# Antibody substitutions against a bacterial nucleoside 2-deoxyribosyltransferase

The target is a bacterial nucleoside 2-deoxyribosyltransferase.

Target sequence: MAKNKVIYLSGPIMDEHLGEARAWREKAKELLRGEFKLLDPMRRKFEDHQVDSSNEIVEFDLQDIRDADIILVNYNKPSIGTSMEVFYAAHNLGKFVVAFSPFEFKDCSPWMVRYCTKILPSLESSCSYIINHFSSDIDRYE

Starting antibody Fv, numbered sequentially within VH and VL: VH: EVQLVESGGGLVQPGGSLRLSCAASGFTSDRYSDHWVRQAPGKGLEWVARIMPLLSLIRYADSVKGRFTISADTSKNTAYLQMNSLRAEDTAVYYCSRSELSLGAAFAVWGQGTLVTVSS VL: DIQMTQSPSSLSASVGDRVTITCRASQDDDDNVAWYQQKPGKAPKLLIYSADKLLSGVPSRFSGSRSGTDFTLTISSLQPEDFATYYCQQFYGGRITFGQGTKVEIK

A model of the two together, with the target as the first chain:
Amino acid sequence: MAKNKVIYLSGPIMDEHLGEARAWREKAKELLRGEFKLLDPMRRKFEDHQVDSSNEIVEFDLQDIRDADIILVNYNKPSIGTSMEVFYAAHNLGKFVVAFSPFEFKDCSPWMVRYCTKILPSLESSCSYIINHFSSDIDRYE
Amino acid sequence: EVQLVESGGGLVQPGGSLRLSCAASGFTSDRYSDHWVRQAPGKGLEWVARIMPLLSLIRYADSVKGRFTISADTSKNTAYLQMNSLRAEDTAVYYCSRSELSLGAAFAVWGQGTLVTVSS
Amino acid sequence: DIQMTQSPSSLSASVGDRVTITCRASQDDDDNVAWYQQKPGKAPKLLIYSADKLLSGVPSRFSGSRSGTDFTLTISSLQPEDFATYYCQQFYGGRITFGQGTKVEIK
């Protein structure tokens, strides 16, 4: 009997773009619900008004990464924080890192190419890839 | 506005085959799964199969795996259940249902059901 | 392997009574639990999704709650039209499992 694997949702969380940050994470939750357990770092900004220091935010996010089996990365808008999370997850922890980006492979940073297990063109293709790769009992649609 | 309509039920002998259709209308989202759920006379609900076209995802209940095939034609907004090697225990009302992902993947819309009877 | 153990299998109650139905999930990772009402000869009707969210148009006397792996449907004041069979359902590991059903009879 297999437990659902855990996915951490990595991507920019900027004050001026909070709507965008929430939107893709809500889409990911909808697509992956019932298949995987999700760790959304934005849950703390809505549910825990006591977390407001940079050090605490980072340590909570790093702990989520340690607890996750898979890191799903929104690389539509590269950011310093997201890049550090990818490095930590891949380099230090050997986690399975799937990123989605509108940029072609040749336009991606060598750092992202080195540390992402897979780079795909969309959230939907990333979700499909993760499901097909990690689900032990899936009957594939062809 | 939204509607699911099943068709294809009937009487079939053991070992036979039957194909069910589920025609969808009024839906505007591509973020859904279609399901077949069956209910034997006087019994509870049993999930049979699921398809999510957006992710090319299919799942089956163990009781039908290898005998039933779910498919979809998204251009016709129609899902299908091909049932082969039918057994008496497959006798049930077959519902199709659509789960909209925004509602926690709960089965928000159901068809009227189509009766499948497997008997000699 | 995911099982939803629903209890009781049946109950009788009077109009105005508070009724509770419970489901125990075999896995404690998710609140992807829904509740359905089914009347004889009809398709099931969704009442509650995501364990505790009331579907628009469903009377407010229906509510859902969760405590660990125990999920509860409550009807705060039973009405004559609430006689039906109720099912819980979990979506876990890509699989869907229904409880065995609870038949609610009005005295």

All structures and outcomes here are model predictions, plausible but untested by experiment.

## Step 1: VL Gly93→Leu

What happens when VL Gly93, in CDR-L3, becomes leucine?

Result: Predicted affinity falls. The glycine backbone hydrogen-bonds to target Asn4 and Gly34. Leucine keeps the Gly34 bond and packs against target Ala2 and Asn4, but both this position and neighbouring VL Tyr92 lose their bonds to Asn4. The added packing apparently cannot make up for them.

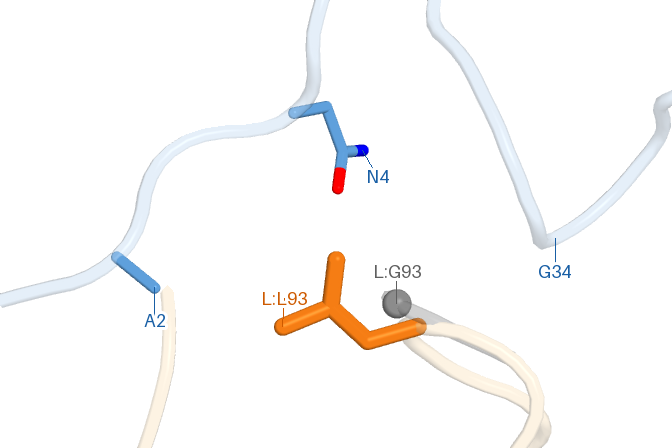
VL Gly93→Leu near target Ala2, Asn4 and Gly34, with the old side chain gray, the new one orange and target residues blue. Dashes in these pictures mark polar contacts in a single prediction; the text goes by what most predictions agree on, which may be fewer bonds.

## Step 2: VH Leu54→Gly and VL Asp29→Tyr

How does the design fare with VH Leu54→Gly in CDR-H2 and VL Asp29→Tyr in CDR-L1?

Result: It is predicted to bind far worse, and the model cannot place it reliably on the target. VH Leu54 rests against target Glu124, while VL Asp29 has no consistent partner. Glycine removes that packing and makes the loop more flexible, but the bulky tyrosine could also be responsible.

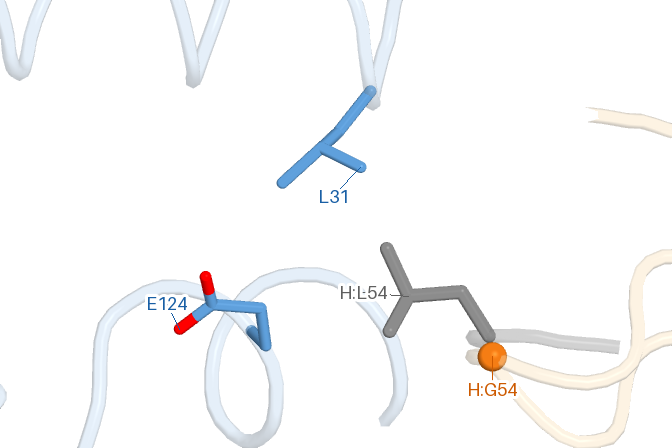
VH Leu54→Gly, shown with target Leu31 and Glu124.

## Step 3: VL Gly94→Asn

What does asparagine do in place of VL Gly94, in CDR-L3?

Result: Predicted affinity falls sharply, and no dependable binding arrangement emerges. The glycine forms a main-chain hydrogen bond with target Gly34. Such a close approach may leave little room for a side chain, or require a backbone shape that glycine adopts most easily.

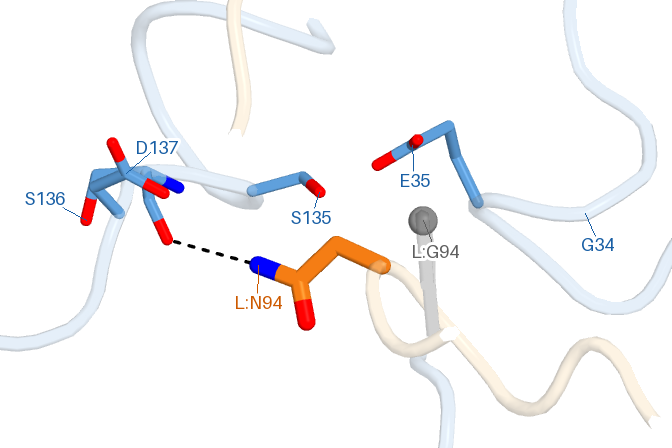
VL Gly94→Asn, shown with target Gly34, Glu35, Ser135, Ser136 and Asp137.

## Step 4: VH Leu54→Lys

What follows from placing lysine at VH position 54, in CDR-H2?

Result: The design is predicted to bind much worse, with its position on the target left uncertain. Leucine packs against target Glu124, so lysine might seem to offer a salt bridge, but a nearby opposite charge guarantees nothing. Together with step 2, this suggests that leucine's nonpolar bulk supports the interface or the loop itself.

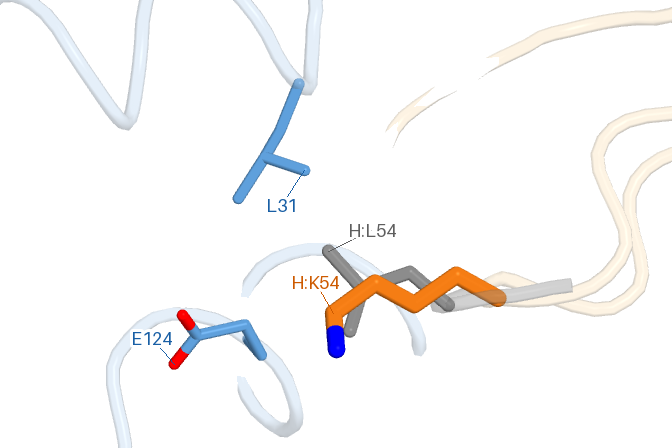
VH Leu54→Lys beside target Leu31 and Glu124.

## Step 5: VH Leu101→Tyr

How does tyrosine compare with leucine at VH position 101, in CDR-H3?

Result: Predicted affinity is essentially unchanged, and the starting design remains the running best. Leucine touches target Glu30 and Leu31, whereas tyrosine touches only Glu30. The contact with Leu31 from this position seems to contribute little.

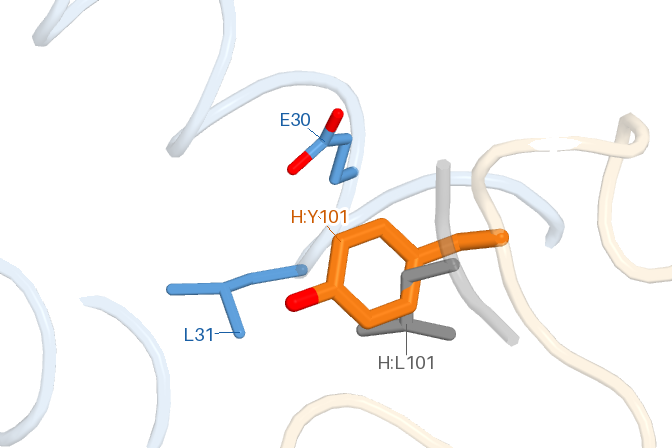
VH Leu101→Tyr beside target Glu30 and Leu31.

## Step 6: VL Phe91→Tyr

What is the effect of VL Phe91→Tyr, in CDR-L3?

Result: Predicted affinity drops steeply, and the model finds no convincing placement for the antibody. The phenylalanine ring lies against target Arg33 and Gly34. Tyrosine adds only a hydroxyl, which may be crowded or buried without a partner, though no reliable structure is available to show this.

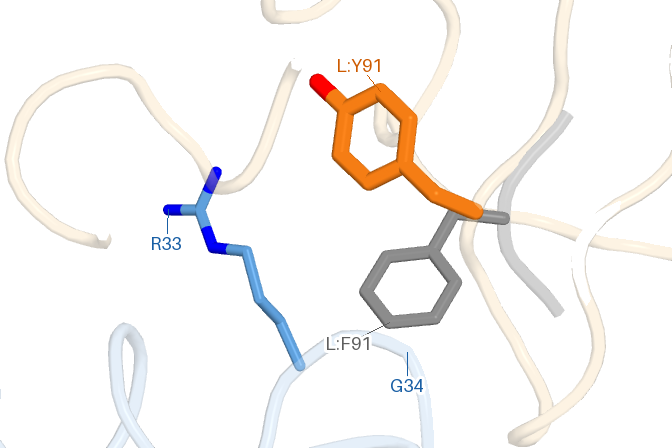
VL Phe91→Tyr beside target Arg33 and Gly34.

## Step 7: VH Arg31→Ile and VH Leu101→Gly

What happens when VH Arg31→Ile in CDR-H1 is combined with VH Leu101→Gly in CDR-H3?

Result: The design is predicted to bind far better and becomes the running best, carrying both substitutions forward. VH Arg31 packs on target Lys27 and forms a salt bridge with Glu30. Isoleucine gives up the bridge but packs against Lys27, Glu30 and Leu31. VH Gly101 only grazes target Glu30 and Arg33, leaving the Leu31 contact that leucine made.

Target Leu31 and the carbon stems of its charged neighbours plausibly form a patch suited to a nonpolar side chain, and glycine may make room for it. Neither substitution is tested alone, so the gain belongs to the pair.

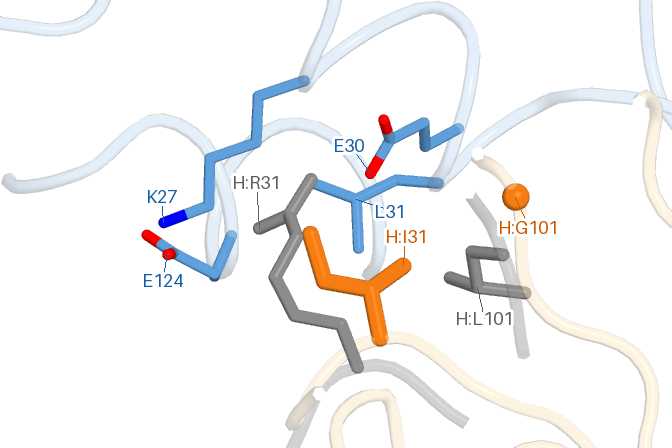
VH Arg31→Ile and VH Leu101→Gly, shown with target Lys27, Glu30, Leu31 and Glu124.

## Step 8: VH Ile31→Phe

How does phenylalanine fare at VH position 31, in CDR-H1?

Result: Predicted affinity falls relative to the running best, so isoleucine stays. Phenylalanine still meets target Lys27 and Leu31 but loses Glu30. A compact, branched side chain probably fits this helix surface more closely than a flat ring does.

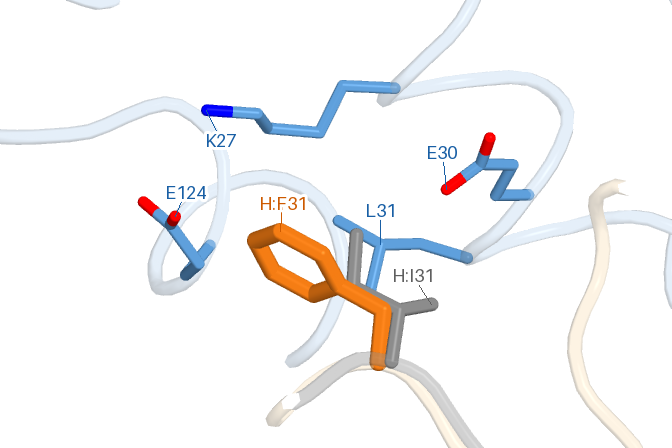
VH Ile31→Phe, shown with target Lys27, Glu30, Leu31 and Glu124.

## Step 9: VH Leu57→Val

What comes of shortening VH Leu57, in CDR-H2, to valine?

Result: Predicted affinity rises, and valine joins the running best. Leucine packs on target Ile131 and Ile138, while valine retains only Ile131. VH Ile51 and Ser56 also lose contact with target Tyr141, and VH Ile58 loses a main-chain hydrogen bond to target Asp139. These losses do not explain the gain, although the smaller side chain may let the loop settle with less strain.

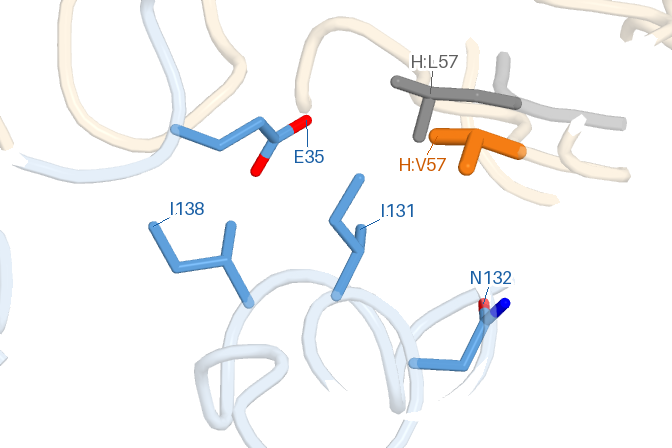
VH Leu57→Val, shown with target Glu35, Ile131, Asn132 and Ile138.

## Step 10: VH Met52→Arg and VL Tyr92→Asn

How does the design respond to VH Met52→Arg in CDR-H2 together with VL Tyr92→Asn in CDR-L3?

Result: It is predicted to bind worse, and neither substitution is kept. VH Met52 packs against target Leu31. Arginine instead hydrogen-bonds to that residue's backbone and forms a salt bridge with target Glu35, while VH Arg59 loses its own bridge to Glu35. VL Tyr92 bonds to the backbone of target Ala2 and Asn4 and packs on Lys3 and Asn4, whereas asparagine offers just a hydrogen bond to Asn4. This step alone cannot separate the two effects.

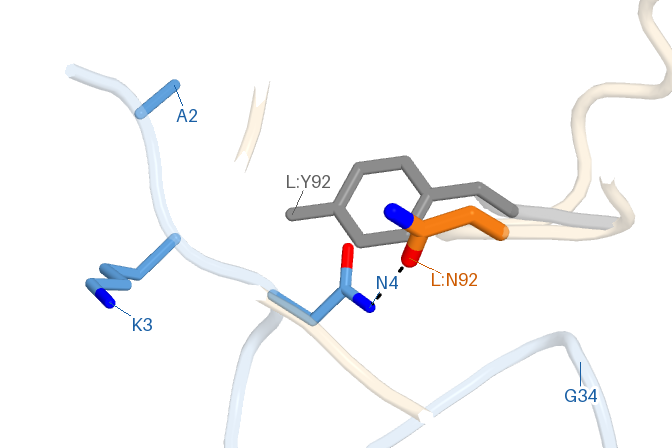
VL Tyr92→Asn, shown with target Ala2, Lys3, Asn4 and Gly34.

## Step 11: VL Tyr92→Asn

What does VL Tyr92→Asn do by itself?

Result: Predicted affinity holds about level, and the running best keeps tyrosine. Asparagine again replaces the wider contacts along the target's N-terminus with a hydrogen bond to Asn4. Elsewhere, VH Lys65 gains a salt bridge with target Asp137.

This points to VH Arg52 as the likely cause of the decline in step 10. It seems to sacrifice nonpolar packing only to compete for a glutamate that already has partners.

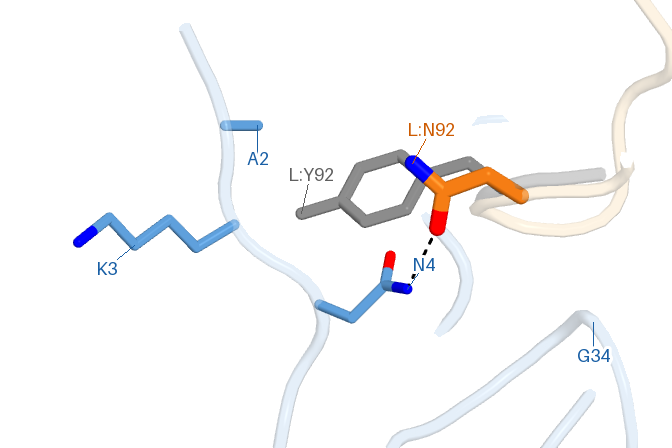
VL Tyr92→Asn beside target Ala2, Lys3, Asn4 and Gly34.

## Step 12: VL Asp29→Asn and VL Phe91→Trp

What is the outcome of pairing VL Asp29→Asn in CDR-L1 with VL Phe91→Trp in CDR-L3?

Result: Predicted affinity falls, so the running best stands. Neither residue at VL position 29 contacts the target consistently. Tryptophan packs on target Gly34 as phenylalanine does, but VL Asn32 loses contact with target Arg33, while VH Ile58 gains contact with target Asp139. A tight fit around VL position 91 would agree with step 6, although the lost charge at position 29 may also matter.

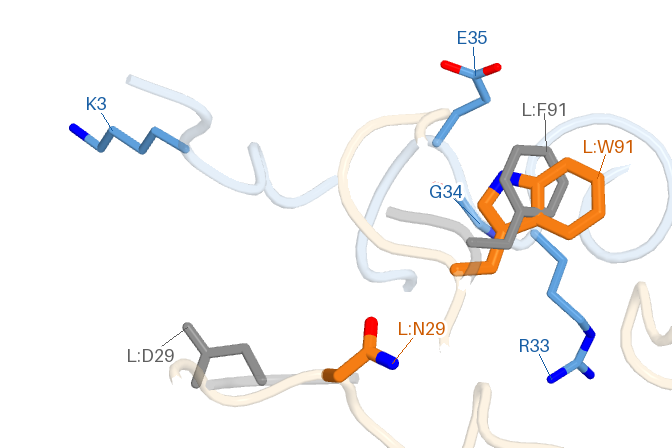
VL Phe91→Trp and VL Asp29→Asn, shown with target Lys3, Arg33, Gly34 and Glu35.

## Step 13: VL Gly94→Tyr

What happens with tyrosine at VL position 94, in CDR-L3?

Result: The design is predicted to bind worse, so glycine stays. The main-chain hydrogen bond to target Gly34 disappears, and tyrosine merely brushes target Gly34, Glu35, Ile138 and Asp139. As with asparagine in step 3, adding a side chain appears to disturb the close backbone approach.

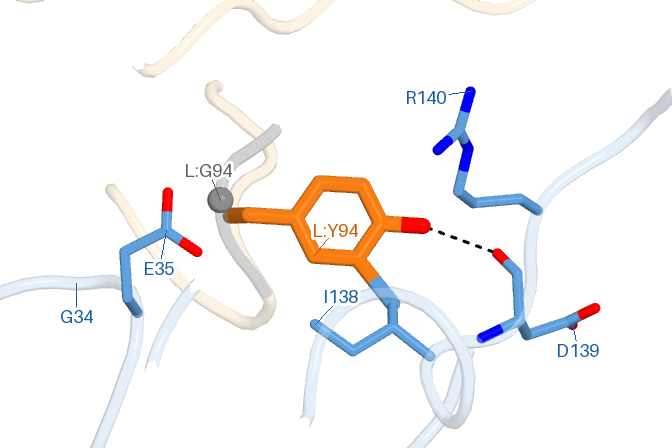
VL Gly94→Tyr, shown with target Gly34, Glu35, Ile138, Asp139 and Arg140.

## Step 14: VL Ile96→Val

What is the effect of trimming VL Ile96, in CDR-L3, to valine?

Result: Predicted affinity stays about the same, and the substitution is not carried forward. Neither side chain makes lasting contact with the target, which fits the small effect of removing one methyl group.

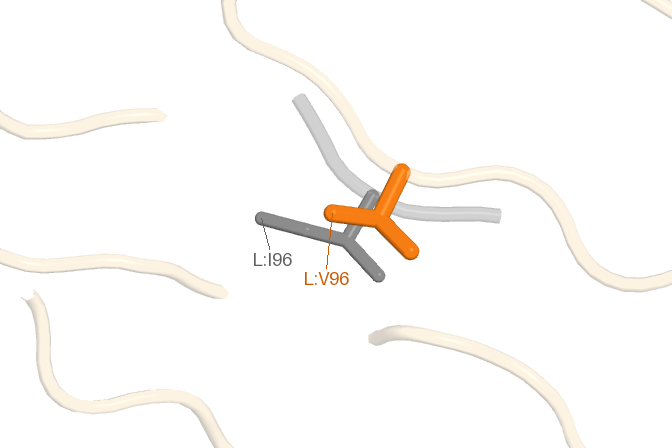
VL Ile96→Val, with no target residue close enough to be drawn.

## The final design

The overall best is the design from step 9, carrying VH Arg31→Ile, Leu57→Val and Leu101→Gly with VL unchanged. It is predicted to bind far better than the start, and its interface is modelled with confidence.

Final sequence: VH: EVQLVESGGGLVQPGGSLRLSCAASGFTSDIYSDHWVRQAPGKGLEWVARIMPLLSVIRYADSVKGRFTISADTSKNTAYLQMNSLRAEDTAVYYCSRSEGSLGAAFAVWGQGTLVTVSS VL: DIQMTQSPSSLSASVGDRVTITCRASQDDDDNVAWYQQKPGKAPKLLIYSADKLLSGVPSRFSGSRSGTDFTLTISSLQPEDFATYYCQQFYGGRITFGQGTKVEIK

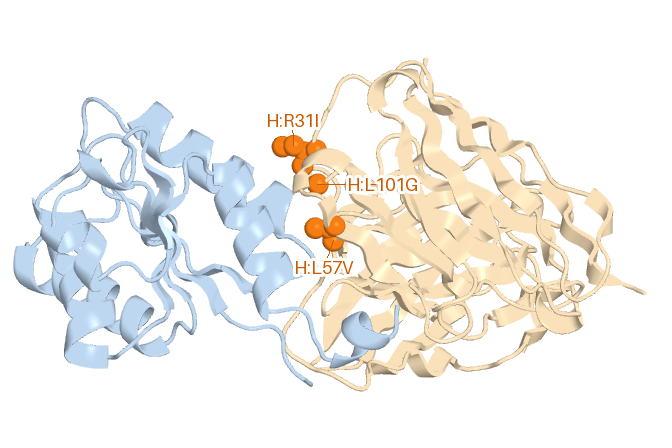
The final complex, with the target pale blue, the antibody pale orange and side chains that differ from the start as orange spheres.

## What this target wants from a binder

On the target's helices, the predictions favor nonpolar side chains of moderate size. VH Ile31, paired with Gly101, covers target Lys27, Glu30 and Leu31. VH Met52 and Leu55 also meet target Leu31, with Leu55 reaching target Glu124 and hydrogen-bonding through its backbone to Ser128. VH Val57 rests on target Ile131. VH Leu54 is worth keeping, although it is not among the final design's main contacts.

Along the target's loops, the predictions favor close backbone pairing and selective charge. VL Gly93 and Gly94 hydrogen-bond to target Gly34, with VL Phe91 packed alongside. Target Asn4 bonds to VL Gly93 and to VL position 92, where tyrosine and asparagine both serve. VH Arg50 and Arg59 form salt bridges with target Glu35.

The predictions argue against side chains at VL 93 or 94, larger rings at VL 91, phenylalanine at VH 31, and positive charge at VH 54 or, probably, VH 52. Across these steps, a good fit appears to matter more than additional contacts.